Designing a minibinder for an N-acetyltransferase domain-containing protein

The target is an N-acetyltransferase domain-containing protein: MDMRDARTDSPAAHRLLTDYFTWRASEFPPAQGTYTISYPDPTAFVAPDGAFIVAVDDDDEPVGCGGIRRIPRDEAGRARFEVKHLWLAPDSRGKGLATAMMDELESRAREFGADVMVLDTHHTLTGAARLYASRSYLPVDAYNENPNATVWYRKDLGLSA

The starting minibinder, and first lead: GLTPEDFEALRQDPELLRRFLEDYLAKMGPKMTPALRAQAEKTLSLLKAGAKGAKEESEKFLNAFEADYAVNN

Here is the predicted structure of the unmutated complex.
Amino acid sequence: MDMRDARTDSPAAHRLLTDYFTWRASEFPPAQGTYTISYPDPTAFVAPDGAFIVAVDDDDEPVGCGGIRRIPRDEAGRARFEVKHLWLAPDSRGKGLATAMMDELESRAREFGADVMVLDTHHTLTGAARLYASRSYLPVDAYNENPNATVWYRKDLGLSA
Amino acid sequence: GLTPEDFEALRQDPELLRRFLEDYLAKMGPKMTPALRAQAEKTLSLLKAGAKGAKEESEKFLNAFEADYAVNN
């Protein structure tokens, strides 16, 4: 397994994002409406204001992706980075890749000067809730108007553990 | 793949988790990241011995293991 920087519009990233969006759209609760597909702007996911990574397997096949991007500082002036588009192909799950990807994304955010990590998700994604709780993310009030989200999380990256 | 119900069962039943880990490590161990494999092996060792810390280590492992089934909106 290897993790590589990629533009969000590269062929590998685009294919993984398309698979992710297609799956999310098929699973999205009808009562909440239609899942809004929005491909990420590649300029938002480049150092030092962001990063996008693609995980590849031993056969050099892209099997997962995820990104961070800088968003406006909070009211206390703290630098914030948002986790976006974390996705693993079904056959690549159960191997520890999501944790490895989050470790890499958080490490890059620290390198870029992040004080805070934020993300949004959906209450029906119970695995995501456990992942973020296990990594010290805490639920917070919405910080954006993403129509696909029902839950928002925040993690202070502070100087101490 | 594993369902949310499967993860809850593994969290609540240490003997089920022990049997699952024995089989999973035998079949999938070489394909796991070193970090997750080490957690799984430590958890299995503690469960087999009935050791203190097995419950805490089981929770740490299952949080890391279930993470692969997470999707960020």

Every structure and binding effect described here is a computed prediction, not a measurement.

What happens when the binder takes p.Arg11Glu and p.Asp68Ile together? Its Arg11 lies against the like-charged target Arg130, while its Asp68 hydrogen-bonds to the target backbone from Gly94 through Ala98. The result is a large predicted loss, with no reliable placement of the binder. Isoleucine cannot make those side-chain hydrogen bonds, a plausible cause, but the mutations' effects cannot be separated.

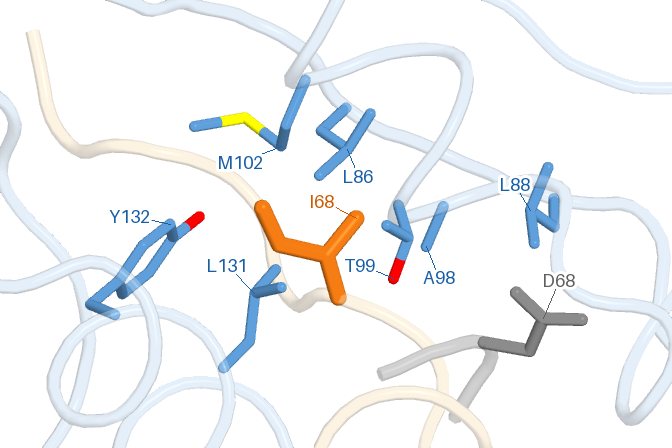
The p.Asp68Ile variant laid onto the earlier pose, with the old side chain gray, the new one orange, and target residues including Leu88, Ala98 and Leu131 blue. In every panel, a dashed line is a polar contact in that particular model; the text counts only contacts that most of the models share.

Can serine replace that backbone-binding aspartate, as in p.Asp68Ser alone? Predicted binding is about the same, and the starting design remains the current lead. Ser68 bonds only to target Gly94, but binder Asn63 gains a hydrogen bond to target Arg130 and binder Asn72 changes partners. These adjustments may offset the bonds given up.

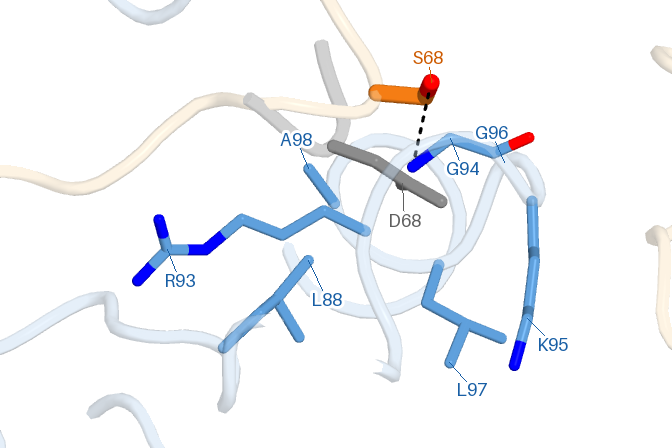
The p.Asp68Ser mutation beside target Leu88 and Arg93 through Ala98.

How does p.Asp68Asn fare alongside p.Ala67Ile, which replaces an alanine resting on target Leu131? This design is far less likely to bind, by the model, and no convincing complex forms. Since uncharged serine is tolerated at binder position 68, lost charge alone seems an incomplete explanation; asparagine's shape or the bulkier neighbor could matter.

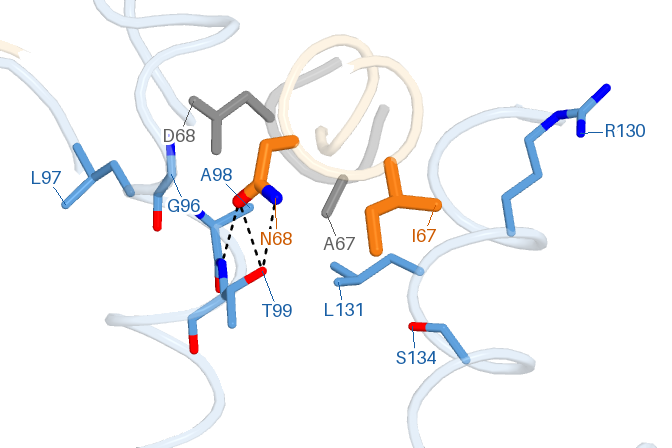
The p.Asp68Asn and p.Ala67Ile mutations with target Gly96 through Thr99, Arg130, Leu131 and Ser134.

What follows from p.Leu36Pro with p.Glu66Pro? Binder Leu36 touches target Lys95 and Gly96, and binder Glu66 touches target Gly127 and forms a salt bridge with Arg130. The modelled interface deteriorates sharply, leaving the binder's position uncertain. Both sites are helical and proline lacks a backbone hydrogen-bond donor, so distorted helices may compound the loss of those side chains.

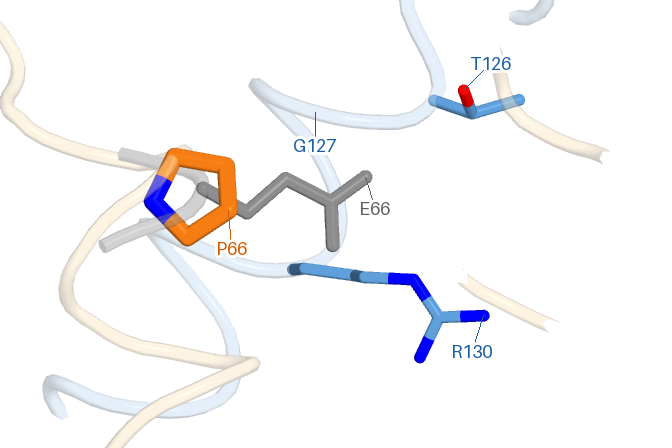
The p.Glu66Pro variant laid onto the earlier pose, near target Thr126, Gly127 and Arg130.

What do p.Glu8Asp and p.Ala70Phe do together? Binder Glu8 has no lasting partner, while Ala70 sits against target Ala128 and Leu131. Predicted binding hardly moves, and neither mutation is kept. Asp8 grazes target Arg130, and Phe70 lies on target Gly127 and Ala128. The ring apparently fits, although the binder's tail loses hydrogen bonds to target Tyr20, Arg24 and Val83, perhaps cancelling any benefit.

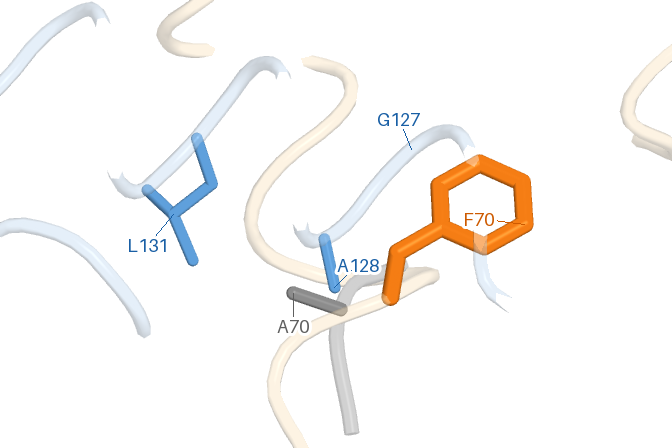
The p.Ala70Phe mutation with target Gly127, Ala128 and Leu131.

What if p.Asp68Gly removes the side chain that meets the target's Gly94 to Ala98 backbone? The binder is predicted to bind much more weakly, and finds no dependable pose. Serine, which is tolerated here, still offers a hydrogen-bonding side chain. Glycine offers none and also tends to loosen helices, so either property could explain the difference.

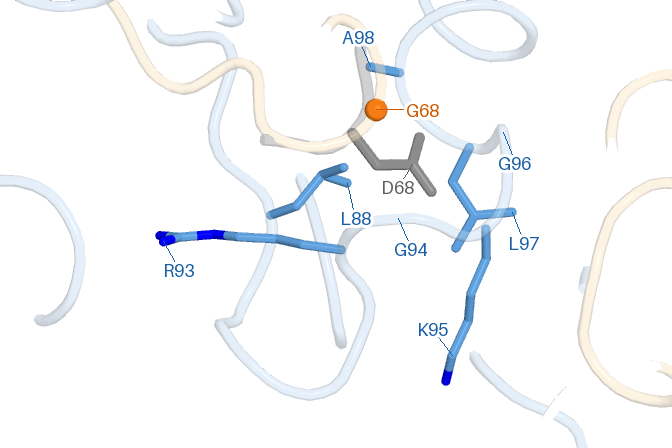
The p.Asp68Gly mutation beside target Leu88 and Arg93 through Ala98.

Binder Met28, in the second helix, only brushes target Lys95, so what comes of p.Met28Leu? It is predicted to destabilize the complex. Leu28 makes the same glancing contact; elsewhere, binder Asn63 and Ala67 reach target Arg130, while binder Asp68 loses touch with target Leu88. The branched side chain may shift the helices, but the contacts give no clear explanation.

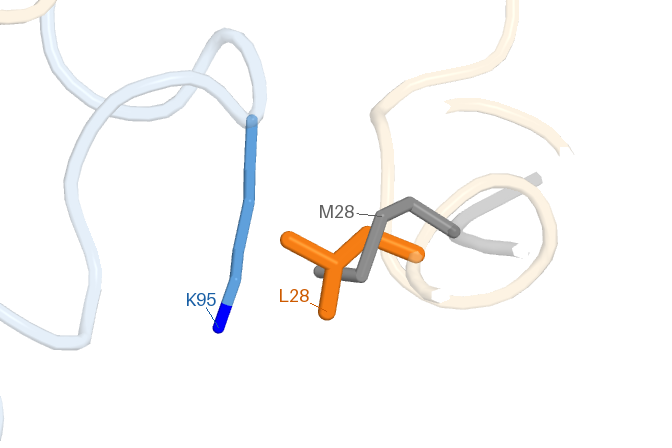
The p.Met28Leu mutation near target Lys95.

How does p.Phe65Tyr affect a fourth-helix ring that rests on target Gly94? The outcome is a predicted loss. Tyr65 still rests there, and binder Met28 even settles against target Lys95. The added hydroxyl makes no hydrogen bond to the target and may be costly to accommodate, though the contacts do not establish this.

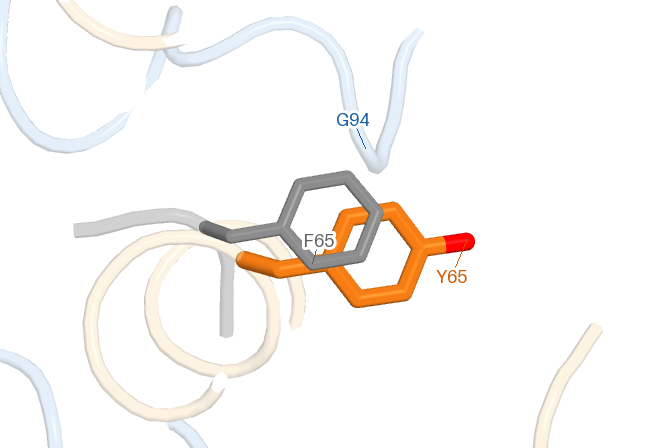
The p.Phe65Tyr mutation at target Gly94.

What about p.Ala67Asn with p.Asn73Ile? Binder Ala67 touches target Leu131, while the terminal Asn73 touches target Thr121 and hydrogen-bonds to Tyr20, Arg24 and Asn148. The modelled interface deteriorates, so the starting design is still the current lead. Asn67 keeps its contact and adds a hydrogen bond to target Ser134, but Ile73 holds on to nothing consistently. Losing the polar anchor at the binder's tip probably outweighs the new bond, although neither mutation is tested alone.

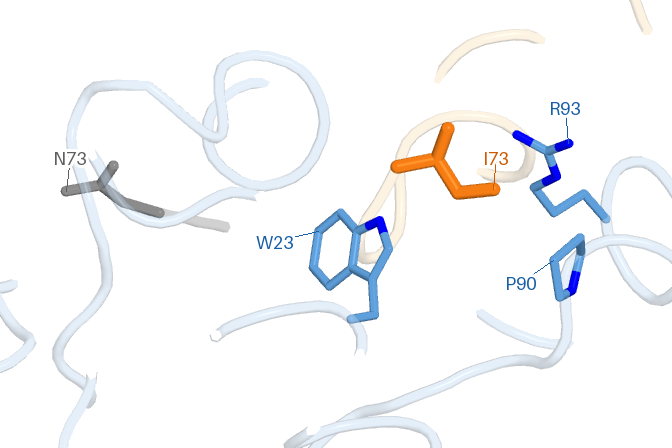
The p.Asn73Ile mutation, with the old binder laid onto the new pose, near target Trp23, Pro90 and Arg93.

Where do p.Lys55Glu and p.Asn72His take the design? Binder Lys55 has no regular target contact, whereas Asn72, in the tail, hydrogen-bonds to target Tyr20, Val83 and Leu86. The design is predicted to bind more tightly and becomes the current lead, carrying both mutations forward. His72 only skims the target, but binder Val71 now meets target Leu88, and Asn73 trades its bond to target Arg24 for one to the Leu86 backbone. A reseated tail may be responsible, though the charge reversal could also contribute.

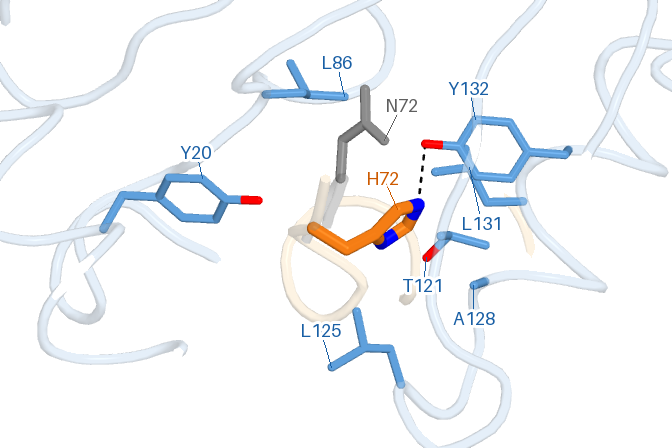
The p.Asn72His mutation among target residues including Tyr20, Leu86, Thr121 and Leu125.

Does p.Glu8Gly matter, at a first-helix site with no stable grip on the target? By the model, binding is about as likely as before, and the mutation is not retained. Gly8 likewise finds no steady partner, suggesting that this side chain contributes little to the interface.

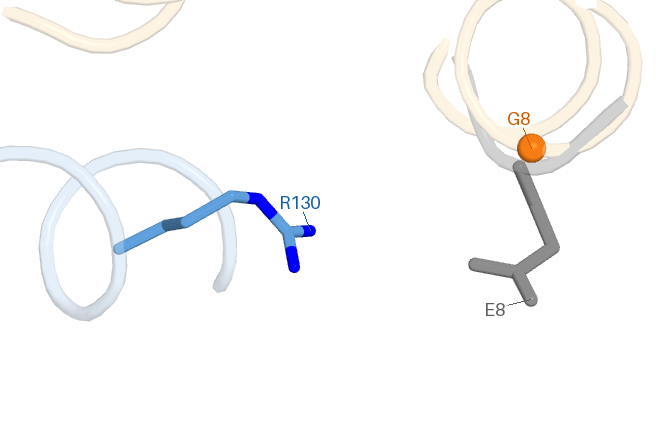
The p.Glu8Gly mutation with target Arg130.

What happens when p.Phe65Tyr is paired with p.Asn73Gln? In the current lead, Phe65 lies on target Gly94, and Asn73 hydrogen-bonds to target Tyr20 and Leu86. This design is predicted to bind more weakly. Tyr65 stays on Gly94, while the longer Gln73 keeps the Tyr20 bond but bonds to the target backbone at Val83 instead of Leu86. The tyrosine is unfavorable by itself in the starting design, so glutamine need not be to blame.

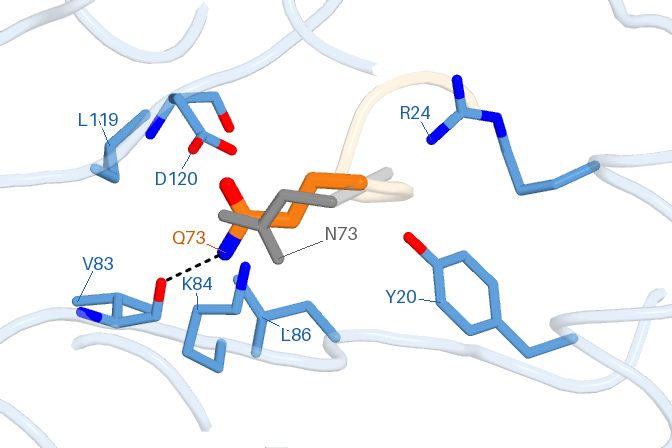
The p.Asn73Gln mutation with target residues including Tyr20, Arg24, Val83 and Leu86.

What is the effect of p.Arg11Trp, where the binder's arginine lies against target Arg130? The modelled interface improves, and this design becomes the current lead. Trp11 keeps the Arg130 contact, and binder Ala70 gains one with target Leu131. The likely reason is that repulsion between positive charges gives way to an aromatic face, which suits arginine's flat, charged end.

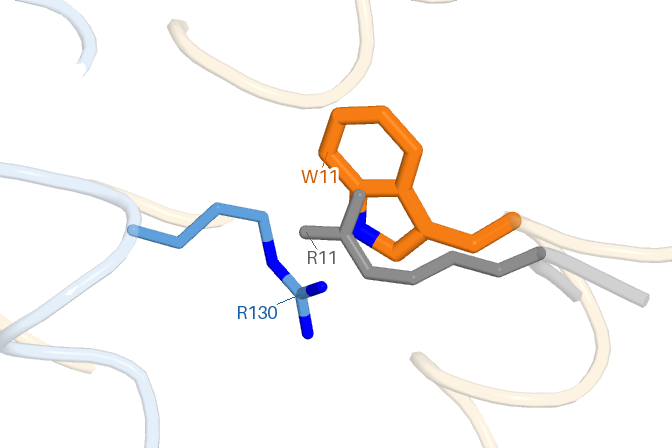
The p.Arg11Trp mutation beside target Arg130.

How does the binder respond to p.Tyr24Phe with p.Tyr69Ile? Its Tyr24 hydrogen-bonds to the backbone of target Gly94, and its Tyr69 covers target Arg93 and Gly94. A large predicted loss follows, with no trustworthy bound arrangement. Removing a hydroxyl at one site and a ring at the other plausibly loosens the hold on this target loop, though each mutation's share is unknown.

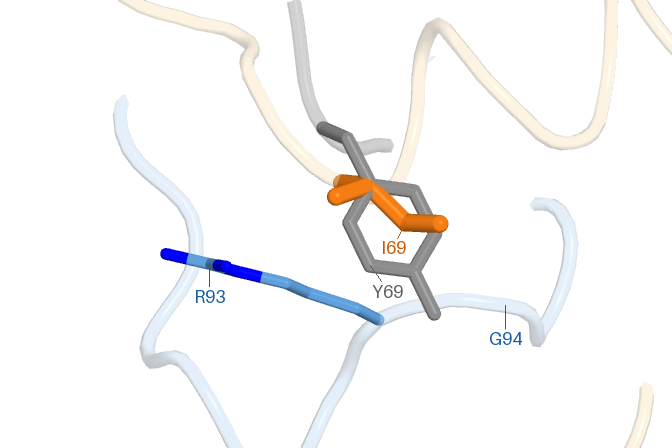
The p.Tyr69Ile mutation with target Arg93 and Gly94.

What of p.Leu2Pro and p.Leu10Phe, which replace leucines in the binder's opening loop and first helix, neither in sustained contact with the target? Together they are predicted to stabilize the complex, and both join the current lead. Neither new residue engages the target steadily, so direct contacts do not explain the gain. A stiffer or better-packed binder is one possibility.

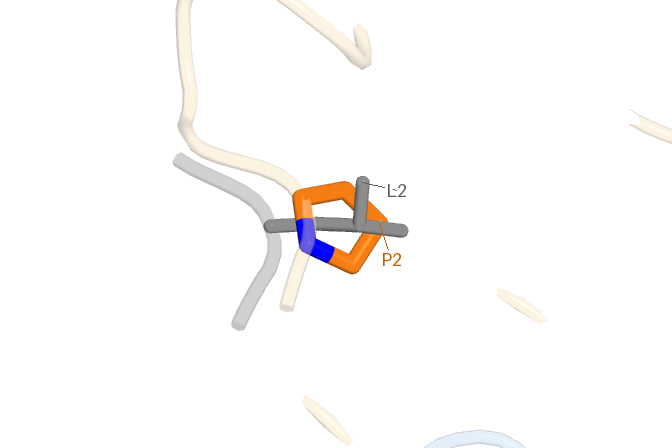
The p.Leu2Pro mutation, with no target residue near enough to draw.

What does p.Ala70Leu do, where the binder's alanine now touches target Gly127 and Leu131? Predicted binding is essentially unchanged, and alanine stays. Leu70 keeps the same partners and binder Met28 and Ala67 gain contacts, but binder Val71 and Asn73 lose some of theirs. As with phenylalanine here, extra bulk seems to come at the tail's expense.

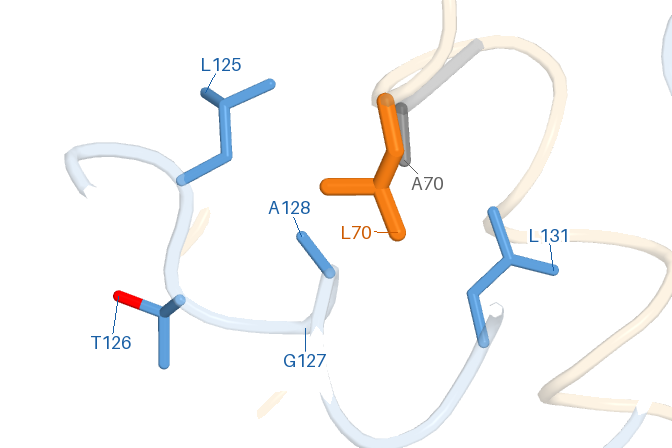
The p.Ala70Leu mutation with target Leu125 through Ala128 and Leu131.

The best design overall carries p.Leu2Pro, p.Leu10Phe, p.Arg11Trp, p.Lys55Glu and p.Asn72His. It has a confidently modelled interface and is predicted to bind far more tightly than the start.

Its sequence: GPTPEDFEAFWQDPELLRRFLEDYLAKMGPKMTPALRAQAEKTLSLLKAGAKGAEEESEKFLNAFEADYAVHN

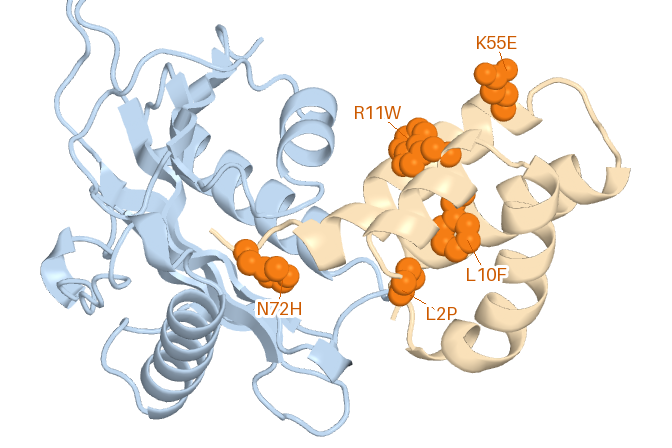
The whole final complex, with the target pale blue, the binder pale orange, and side chains that differ from the start as orange spheres.

The predictions favor a binder that surrounds the target's Arg93 to Ala98 stretch. Binder position 68 suits a small hydrogen-bonding side chain, aspartate or serine, supported by tyrosines at 24 and 69, phenylalanine rather than tyrosine at 65, and methionine rather than leucine at 28. Binder Thr33 and Leu36 complete this grip. At target Arg130, the favored arrangement is an aromatic residue at binder position 11, alongside a salt bridge from Glu66.

In the binder's tail, the preferred model has hydrophobic Val71 among target Leu86, Leu88, Met102 and Leu131, His72 against target Trp23 and Trp87, and polar Asn73 bonded to target Tyr20, His85, Leu86 and Tyr132. Enlarging binder Ala70 brings no predicted gain. The predictions argue against glycine at binder position 68 and, with less certainty because these mutations come in pairs, against isoleucine or asparagine there, prolines in the contacting helices, a hydrophobic residue at 73, and giving up Tyr24 and Tyr69.